# Swapping residues in a minibinder against SoxZ

The target is the thiosulfate oxidation carrier complex protein SoxZ from Campylobacterota, or possibly one domain of it: MANMKIKASARNGIVKCKVMMKHDMLTYDQAKAKGTEANFITHITAKAGGKVVLDMSTSQFLSKNPLIKFDFSAEGLKAGDMLEMTWTDLSGKTVTESKEIKGL

The starting design is a 66-residue minibinder: QILRISGLAVRSLELELKDPPVAVGDERIVAMDDADGKPGRYRARVERVTRDEDRVTVRLRFERLN

This is the structural model for those sequences.
């Protein structure tokens, strides 16, 4: 099963992105109720053409299997450039996946 | 306490959150680095909040001030 589903396309000089990250996002309260350890995504980075366009710290308040949408300028990007998504969770697991940005 | 955003070429951002204390029109001025690594000031405005039981979708718009 894929850890992320990534869509990225450029139109009218703007790249629009939709990223779903498959993750339980188990809070401290939920983990206690289940007799297990909390685990949730703590950091997300997006790079386009090798440049960071989004870098954020996240918390247990992000929903299960979180979907994020964001957009940024296509300036300086060219056909073949990739959107690279990286997340890290509380356990230290890091996942990176890339998708070609369509429409450049 | 909910998010810290530090890298910004992003114009808008939509997130799915667990019942955050936010309302449409809420604003914050934030200091973030631009794509070239230079500091800038941005207005982050809550543009939309959509609620579905325990999942709240929040849309933010960022506007560079200088």
């Amino acid at each position: 099963m894929a850890n992320m589903k990534i869509k990225a396309s450029a139109r009218n000089g703007i790249v629009k992105c939709k990223v779903m990250m498959k993750h339980d996002m188990l809070t401290y309260d939920q983990a206690k109720a289940k007799g297990t350890e909390a685990n949730f995504i703590t950091h997300i980075t997006a790079k386009a053409g090798g440049k960071v366009v989004l870098d954020m710290s996240t918390s247990q308040f992000l929903s299960k299997n979180p979907l994020i949408k964001f957009d940024f300028s296509a300036e300086g990007l060219k056909a073949g450039d990739m959107l690279e998504m990286t997340w890290t969770d509380l356990s230290g697991k890091t996942v990176t996946e890339s998708k070609e940005i369509k429409g450049l | 306490q909910i998010l810290r955003i530090s890298g910004l070429a992003v114009r808008s951002l939509e997130l799915e959150l667990k019942d955050p204390p936010v309302a449409v029109g809420d604003e914050r001025i934030v200091a973030m680095d631009d794509a070239d690594g230079k500091p800038g000031r941005y207005r982050a405005r809550v543009e939309r909040v959509t609620r579905d039981e325990d999942r709240v979708t929040v849309r933010l718009r960022f506007e560079r001030l200088n």

The site includes two stretches of target strand, K51 to S57 and L67 to F72, and the loop between them. The binder's first strand pairs with the former through backbone hydrogen bonds, and its second runs along the latter to the loop. All structures and binding effects here come from computational prediction, not measurement.

## Round 1: Q1Y

Problem: Q1, at the binder's tip, only grazes target S59 and F61. What does tyrosine do here?

Solution: Predicted binding is essentially unchanged, so the starting design stays. Y1 merely brushes target S59, apparently finding nowhere to settle its ring, and binder E14 loses its salt bridge to target K69.

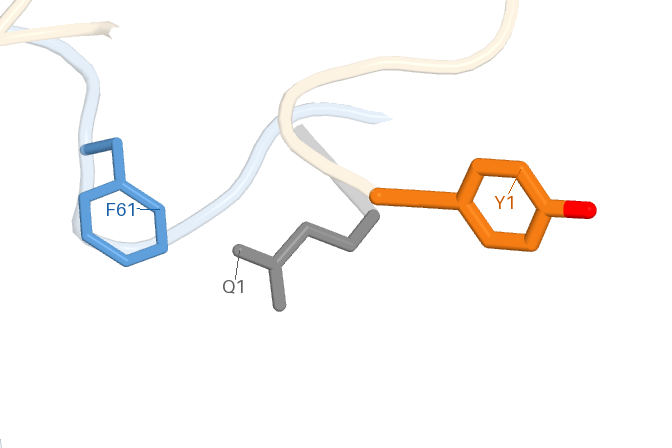
Q1Y near target F61, with the old side chain gray, the new one orange and target residues blue. Here and below, any dashes link polar atoms that lie close in one sampled model; the description keeps to bonds found in a majority of the models.

## Round 2: E16Y/L17T

Problem: On the binder's second strand, E16 hydrogen-bonds to target S63 and L67 and rests against L67, while L17 leans on target L62. How do tyrosine and threonine fare?

Solution: The pair is predicted to weaken binding greatly and is dropped. No reliable bound arrangement emerges. Losing leucine's hydrophobic contact may contribute, but neither swap can be blamed alone.

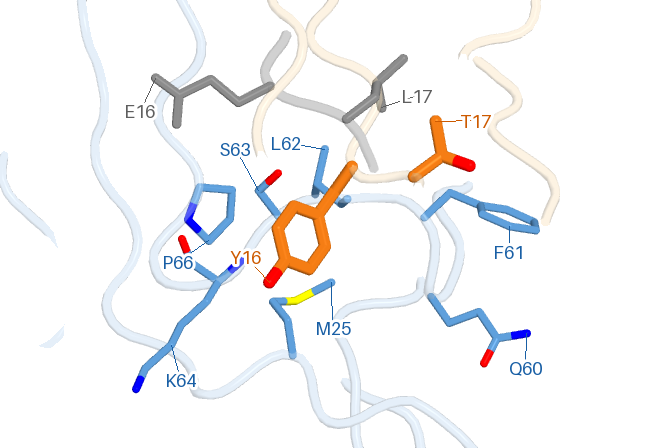
E16Y/L17T overlaid on the earlier pose, with target M25, F61, L62, S63 and P66.

## Round 3: V56A

Problem: V56, on the binder's fifth strand, makes no lasting contact with the target. Does trimming it to alanine matter?

Solution: The swap is predicted to strengthen binding, giving a new best design so far. A56 makes no lasting contact either, but binder E16 shifts its contacts from target L67 toward S63, and binder L15 leaves target I68. The benefit seems indirect, and these contacts do not clearly explain it.

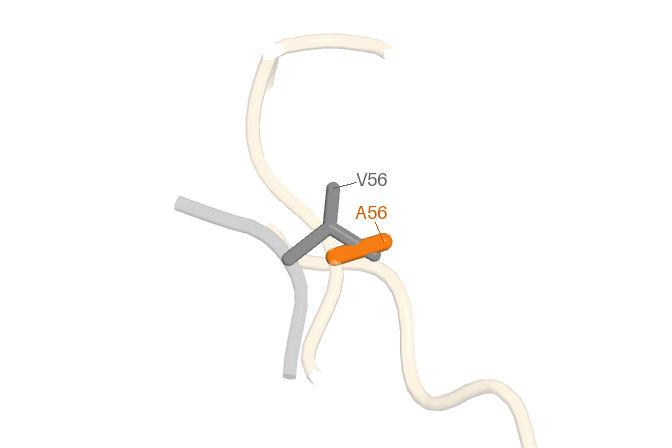
V56A, with no target residue near enough to draw.

## Round 4: R4T/L17N

Problem: First-strand R4 pairs its backbone with target S57, and binder L17 lies against target L62. What follows from two small polar replacements?

Solution: Binding is predicted to weaken sharply, and neither swap is kept. The binder cannot be placed with confidence. As in round 2, a polar residue replaces L17, hinting that target L62 needs a hydrophobic neighbor, though both rounds include another swap.

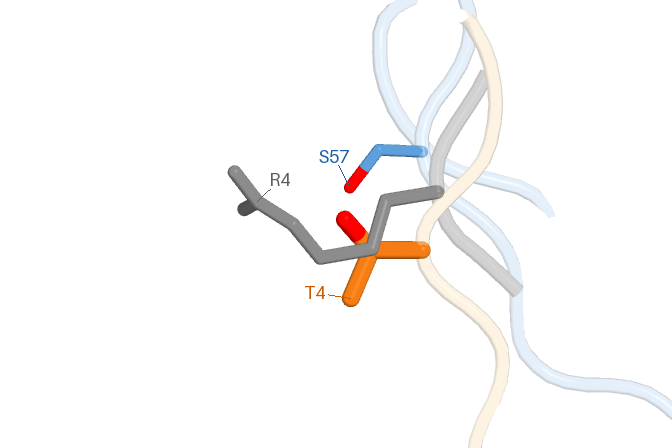
R4T beside target S57.

## Round 5: R4G/D36A

Problem: Binder R4 bonds to the backbone of target S57, and D36, in a binder loop, forms a salt bridge with target K51. What if both charges go?

Solution: This is predicted to weaken binding, so both residues stay. G4 still pairs with target S57, but A36 cannot form the salt bridge. That loss, or glycine's flexibility within a strand, could be responsible.

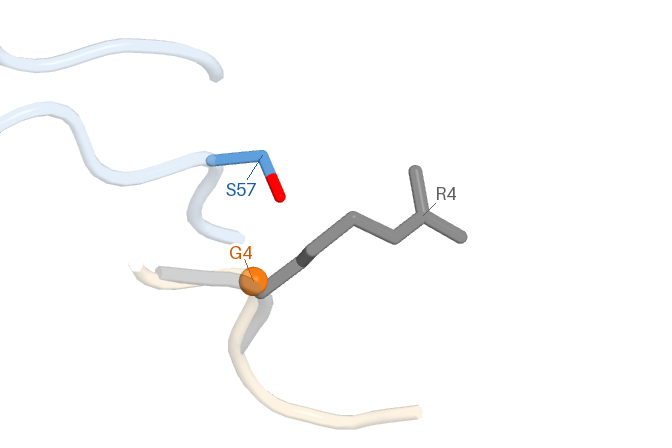
R4G beside target S57.

## Round 6: R11D

Problem: R11, on the binder's second strand, rests on target I14 and F72 and pairs with the backbone of target D71. What does reversing its charge do?

Solution: The reversal is predicted to weaken binding and is set aside. D11 keeps the backbone bond but gives up the packing and puts a negative charge near target D71. Repulsion is a plausible cost in this particular arrangement.

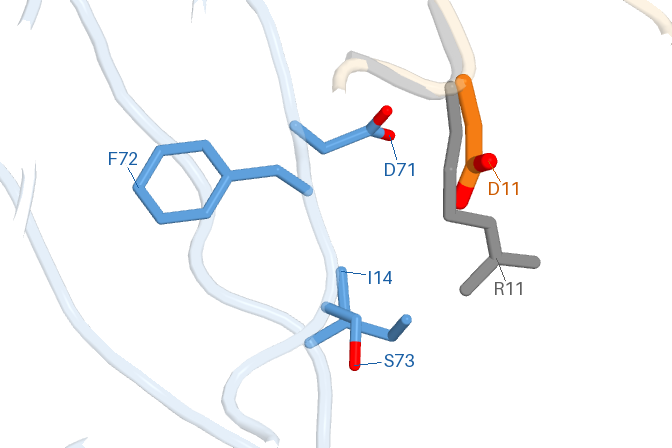
R11D among target I14, D71, F72 and S73.

## Round 7: L13P

Problem: L13, midway along the binder's second strand, sits against target M56. How does proline fare there?

Solution: It is predicted to weaken binding severely, so leucine stays. No dependable complex is modelled. Proline lacks a backbone NH and restricts backbone shape, so it probably distorts the strand while also removing leucine's packing.

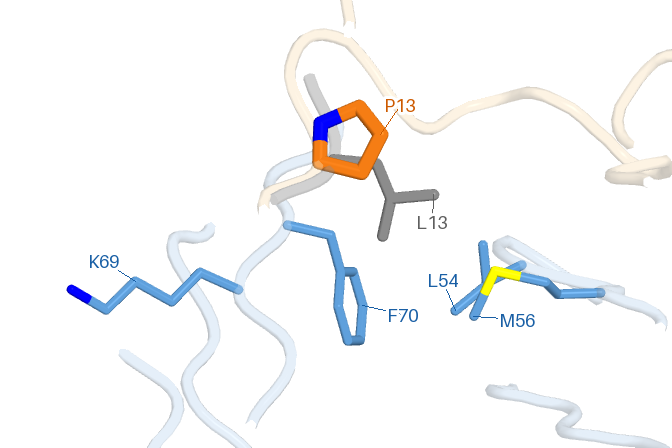
L13P with target L54, M56, K69 and F70.

## Round 8: L8E

Problem: L8, on the binder's first strand, only skims target V53 and L54. What happens with glutamate?

Solution: The swap is predicted to weaken binding greatly and is discarded. E8 pairs with the backbone of target V52 and touches V53, but binder I2, S6 and A9 lose hydrogen bonds to target S59, D55 and V53, respectively. A charge beside this hydrophobic stretch may disturb the whole strand's alignment.

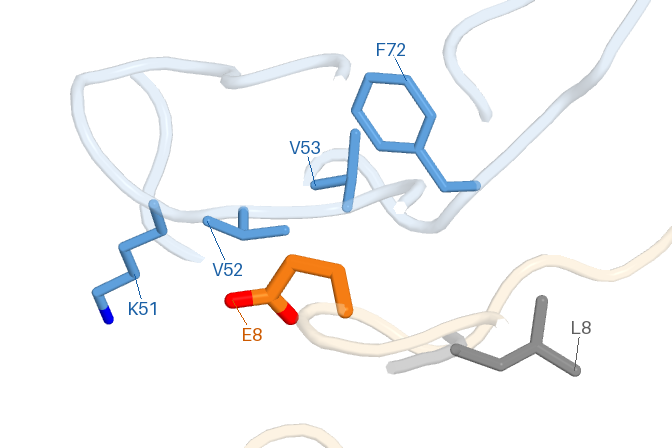
L8E with target K51, V52, V53 and F72, the old binder overlaid on the new pose.

## Round 9: G7R/S12I

Problem: First-strand G7 pairs with the backbone of target D55, and second-strand S12 hydrogen-bonds to target D71. What do larger side chains do?

Solution: Together they are predicted to strengthen binding, and both join V56A in the best design so far. Backbone pairing survives, while R7 adds packing against target V52 and I12 against target D71. Binder R11 also gains a salt bridge to that aspartate. Both new residues suit strands and cover more surface, which may help, but the credit cannot be divided.

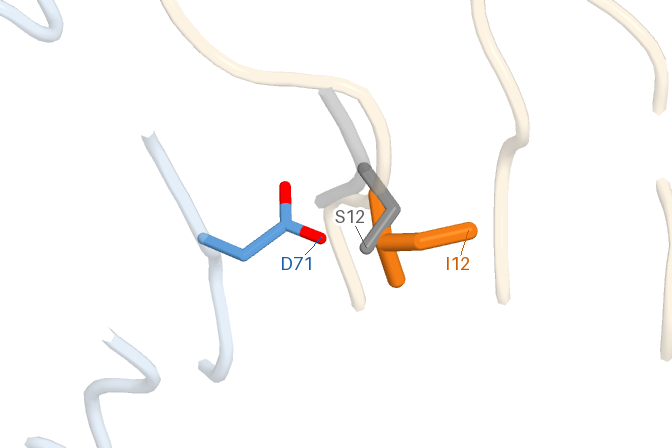
S12I beside target D71.

## Round 10: R7S/I12T/K18L

Problem: Binder R7 and I12 lie against target V52 and D71. Second-strand K18 hydrogen-bonds to the backbones of target M25, Q60, F61 and L62, and touches T27, F61 and S63. What if all three change?

Solution: Predicted binding stays about level, and the best design so far stands. S7 retains only backbone pairing, T12 adds a hydrogen bond to target D71, and L18 holds only target F61. Either lysine's network matters less than it appears to, or gains such as binder V10 meeting target L54 offset its loss.

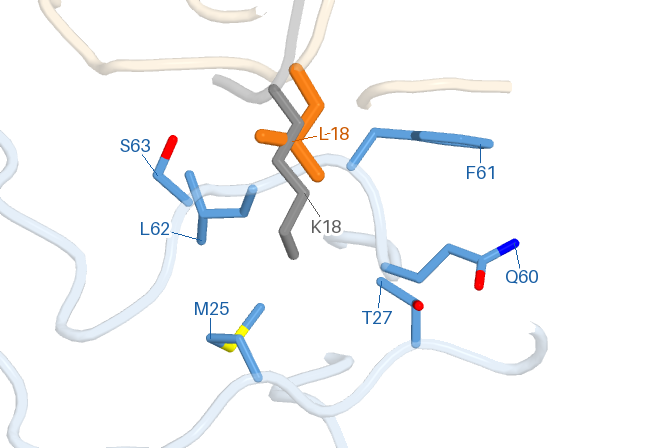
K18L with target M25, T27 and Q60 to S63.

## Round 11: R4S/L15F

Problem: Binder R4 pairs with target S57, and second-strand L15 nestles against target I68. How do serine and phenylalanine compare?

Solution: They are predicted to weaken binding substantially and are not adopted. S4 keeps the backbone bond, but F15 contacts target L62 instead, and binder E16 loses its hold on target L67. The ring may be too bulky, though losing arginine could also matter.

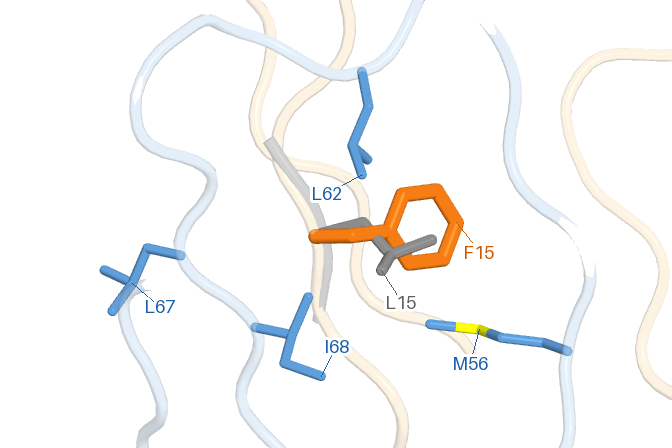
L15F among target M56, L62, L67 and I68.

## Round 12: R11D/P20V

Problem: Binder R11 now meets target D71 through packing, a hydrogen bond and a salt bridge. P20, in a binder loop, has no stable target partner. What do aspartate and valine bring?

Solution: Binding is predicted to weaken sharply, leaving the best design so far in place. Trading a salt bridge for like charges could contribute, but the modelled placement is too uncertain to show a cause.

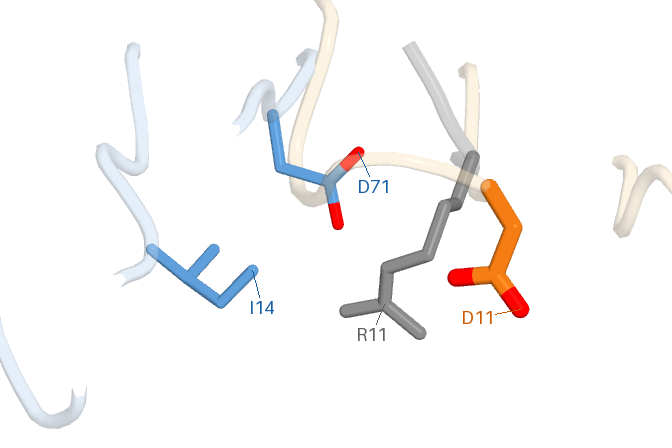
R11D overlaid on the earlier pose, with target I14 and D71.

## Round 13: R4T/I5P/E16F

Problem: On the binder's first strand, R4 pairs with target S57 and I5 touches target M56. Binder E16 engages target S63 and L67. What comes of replacing all three?

Solution: The combination is predicted to weaken binding greatly and is dropped. F16 pairs with the backbones of target S63 and L67, but T4 and P5 have no lasting target contact, and binder R55 releases target S63 and K64. Proline disrupting the first strand is a likely cause, though it is not isolated.

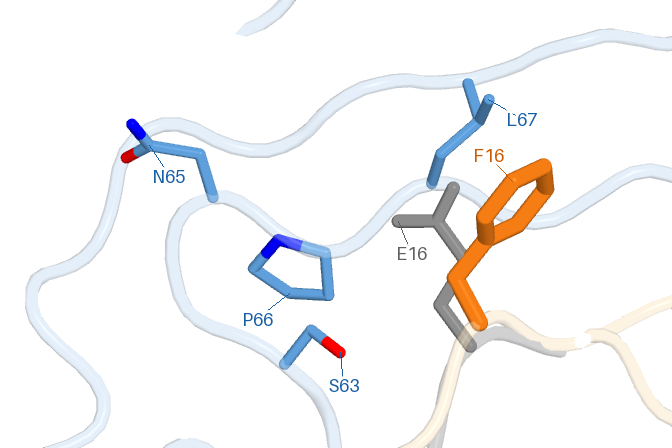
E16F with target S63, N65, P66 and L67.

## Round 14: R11D/P20V/M32A

Problem: Binder R11 has its salt bridge to target D71, while P20 and third-strand M32 make no persistent target contact. What happens when M32A accompanies the swaps of round 12?

Solution: The trio is predicted to strengthen binding and enters the best design so far. D11 pairs with the backbone of target D71, V20 reaches target F61, and binder V10 gains packing against target L54 and F72.

Only M32A separates this design from round 12's, so it makes the difference in this setting, although A32 has no steady target partner. Perhaps the smaller residue lets the binder settle in a way that accommodates D11. Whether it would help alone is unknown.

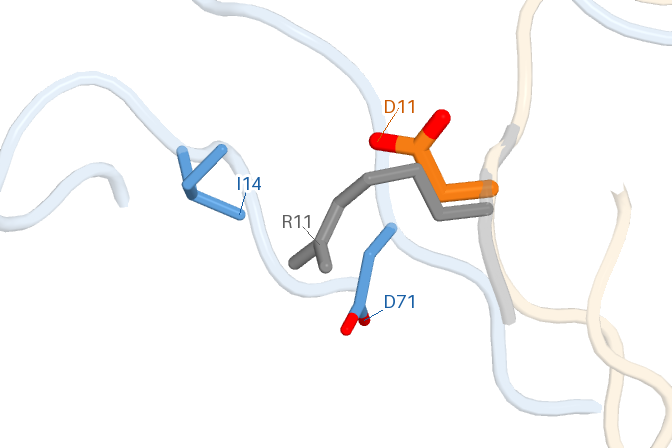
R11D near target I14 and D71.

## Round 15: A9M

Problem: A9, in the loop between the binder's first two strands, touches target V53 and pairs with its backbone. What does methionine change?

Solution: It is predicted to weaken binding, so alanine remains. M9 makes the same contacts, which leaves the decline unexplained.

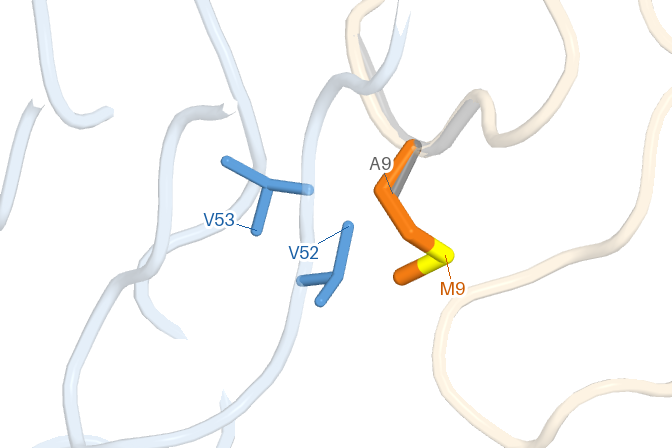
A9M beside target V52 and V53.

## Round 16: I5K/I12K

Problem: Binder I5 now only brushes target L54, D55 and M56, while I12 pairs with and rests on target D71. How do lysines fare near these aspartates?

Solution: They are predicted to weaken binding by a wide margin, and both isoleucines stay. K5 grazes target D55, and K12 bonds to target D71 through its own backbone but loses the packing. Neither forms a salt bridge, so the binder seems to give up strand-favoring residues for little return.

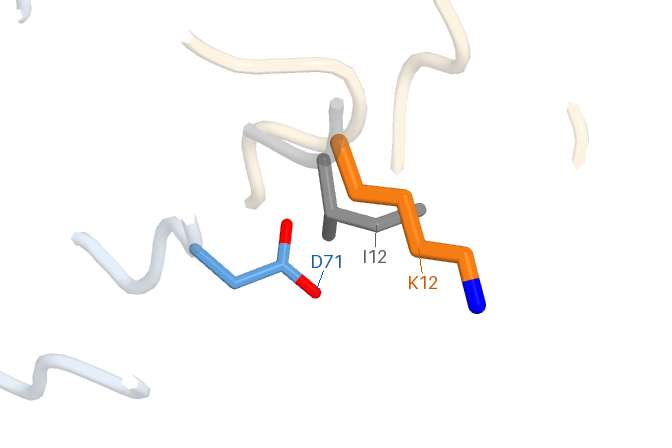
I12K beside target D71.

## Round 17: S6P

Problem: First-strand S6 bonds to the backbone of target D55 through both its backbone and its hydroxyl. What does proline do here?

Solution: Binding is predicted to weaken, and serine is retained. P6 rests against target D55 without those hydrogen bonds, probably because it has neither a backbone NH nor a hydroxyl.

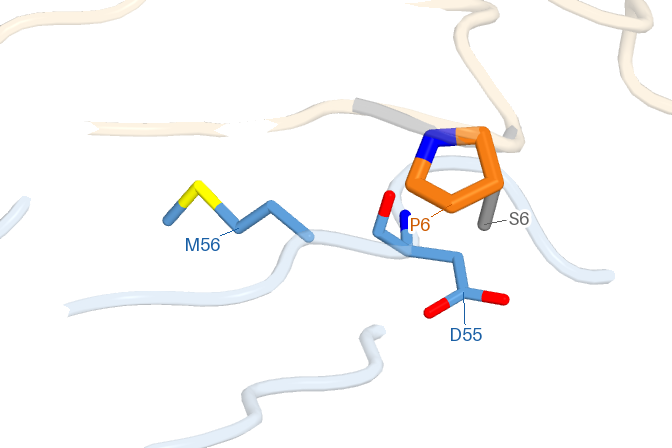
S6P with target D55 and M56.

## Round 18: I12E/L13Y

Problem: Binder I12 pairs with and leans on target D71, and binder L13 contacts target M56. What follows from glutamate and tyrosine?

Solution: The pair is predicted to weaken binding severely and is not kept. With no trustworthy placement, the cause is uncertain. Glutamate may repel target D71, and tyrosine may crowd target M56.

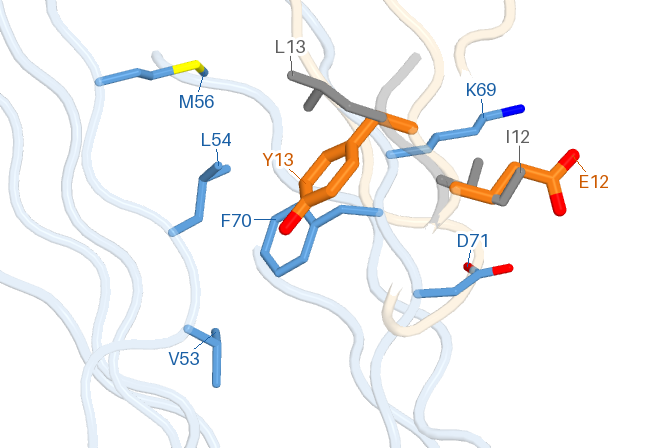
I12E/L13Y overlaid on the earlier pose, with target V53, L54, M56, K69, F70 and D71.

## The resulting design

The overall best comes from round 14 and carries G7R/R11D/S12I/P20V/M32A/V56A: QILRISRLAVDILELELKDVPVAVGDERIVAADDADGKPGRYRARVERVTRDEDRATVRLRFERLN

Together these swaps are predicted to strengthen binding greatly over the start, and the interface is modelled with confidence.

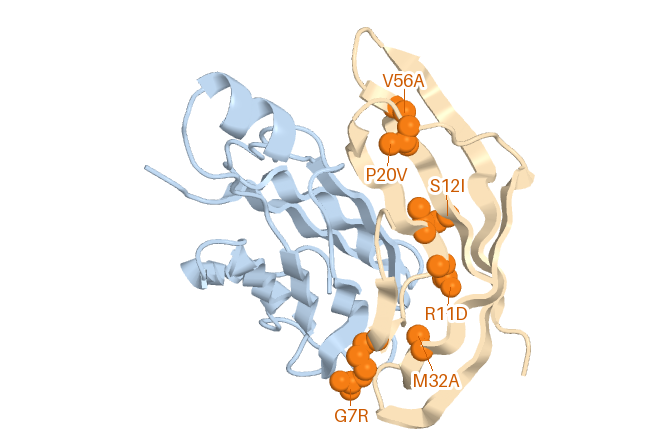
The final complex, with the target pale blue, the binder pale orange and side chains that differ from the start as orange spheres.

## What SoxZ wants from a binder

The predictions favor two intact strands with their backbones free to pair. Binder positions 4, 6, 7 and 9 follow target S57, D55 and V53, while positions 11, 12, 14, 16 and 18 follow target D71, K69, S63 and F61.

On that frame, they favor medium-sized hydrophobic side chains: binder V10 against target L54, F70 and F72, leucines 13, 15 and 17 against target M56, I68 and L62, and V20 against target F61. The preferred binder also keeps S6, L8 and a small A9, with E14 and D36 forming salt bridges to target K69 and K51. Position 12 accepts the beta-branched isoleucine or threonine. Away from the interface, alanine helps at binder position 56, and at 32 alongside D11 and V20.

The predictions disfavor proline in the pairing strands and glutamate at binder position 8. Evidence from combined swaps alone also argues against aromatic rings at 13, 15 or 16, polar residues at 17, charges at 5 or 12, and replacing R4. Aspartate at 11 depends on its surroundings, so it is best judged with the rest of the binder.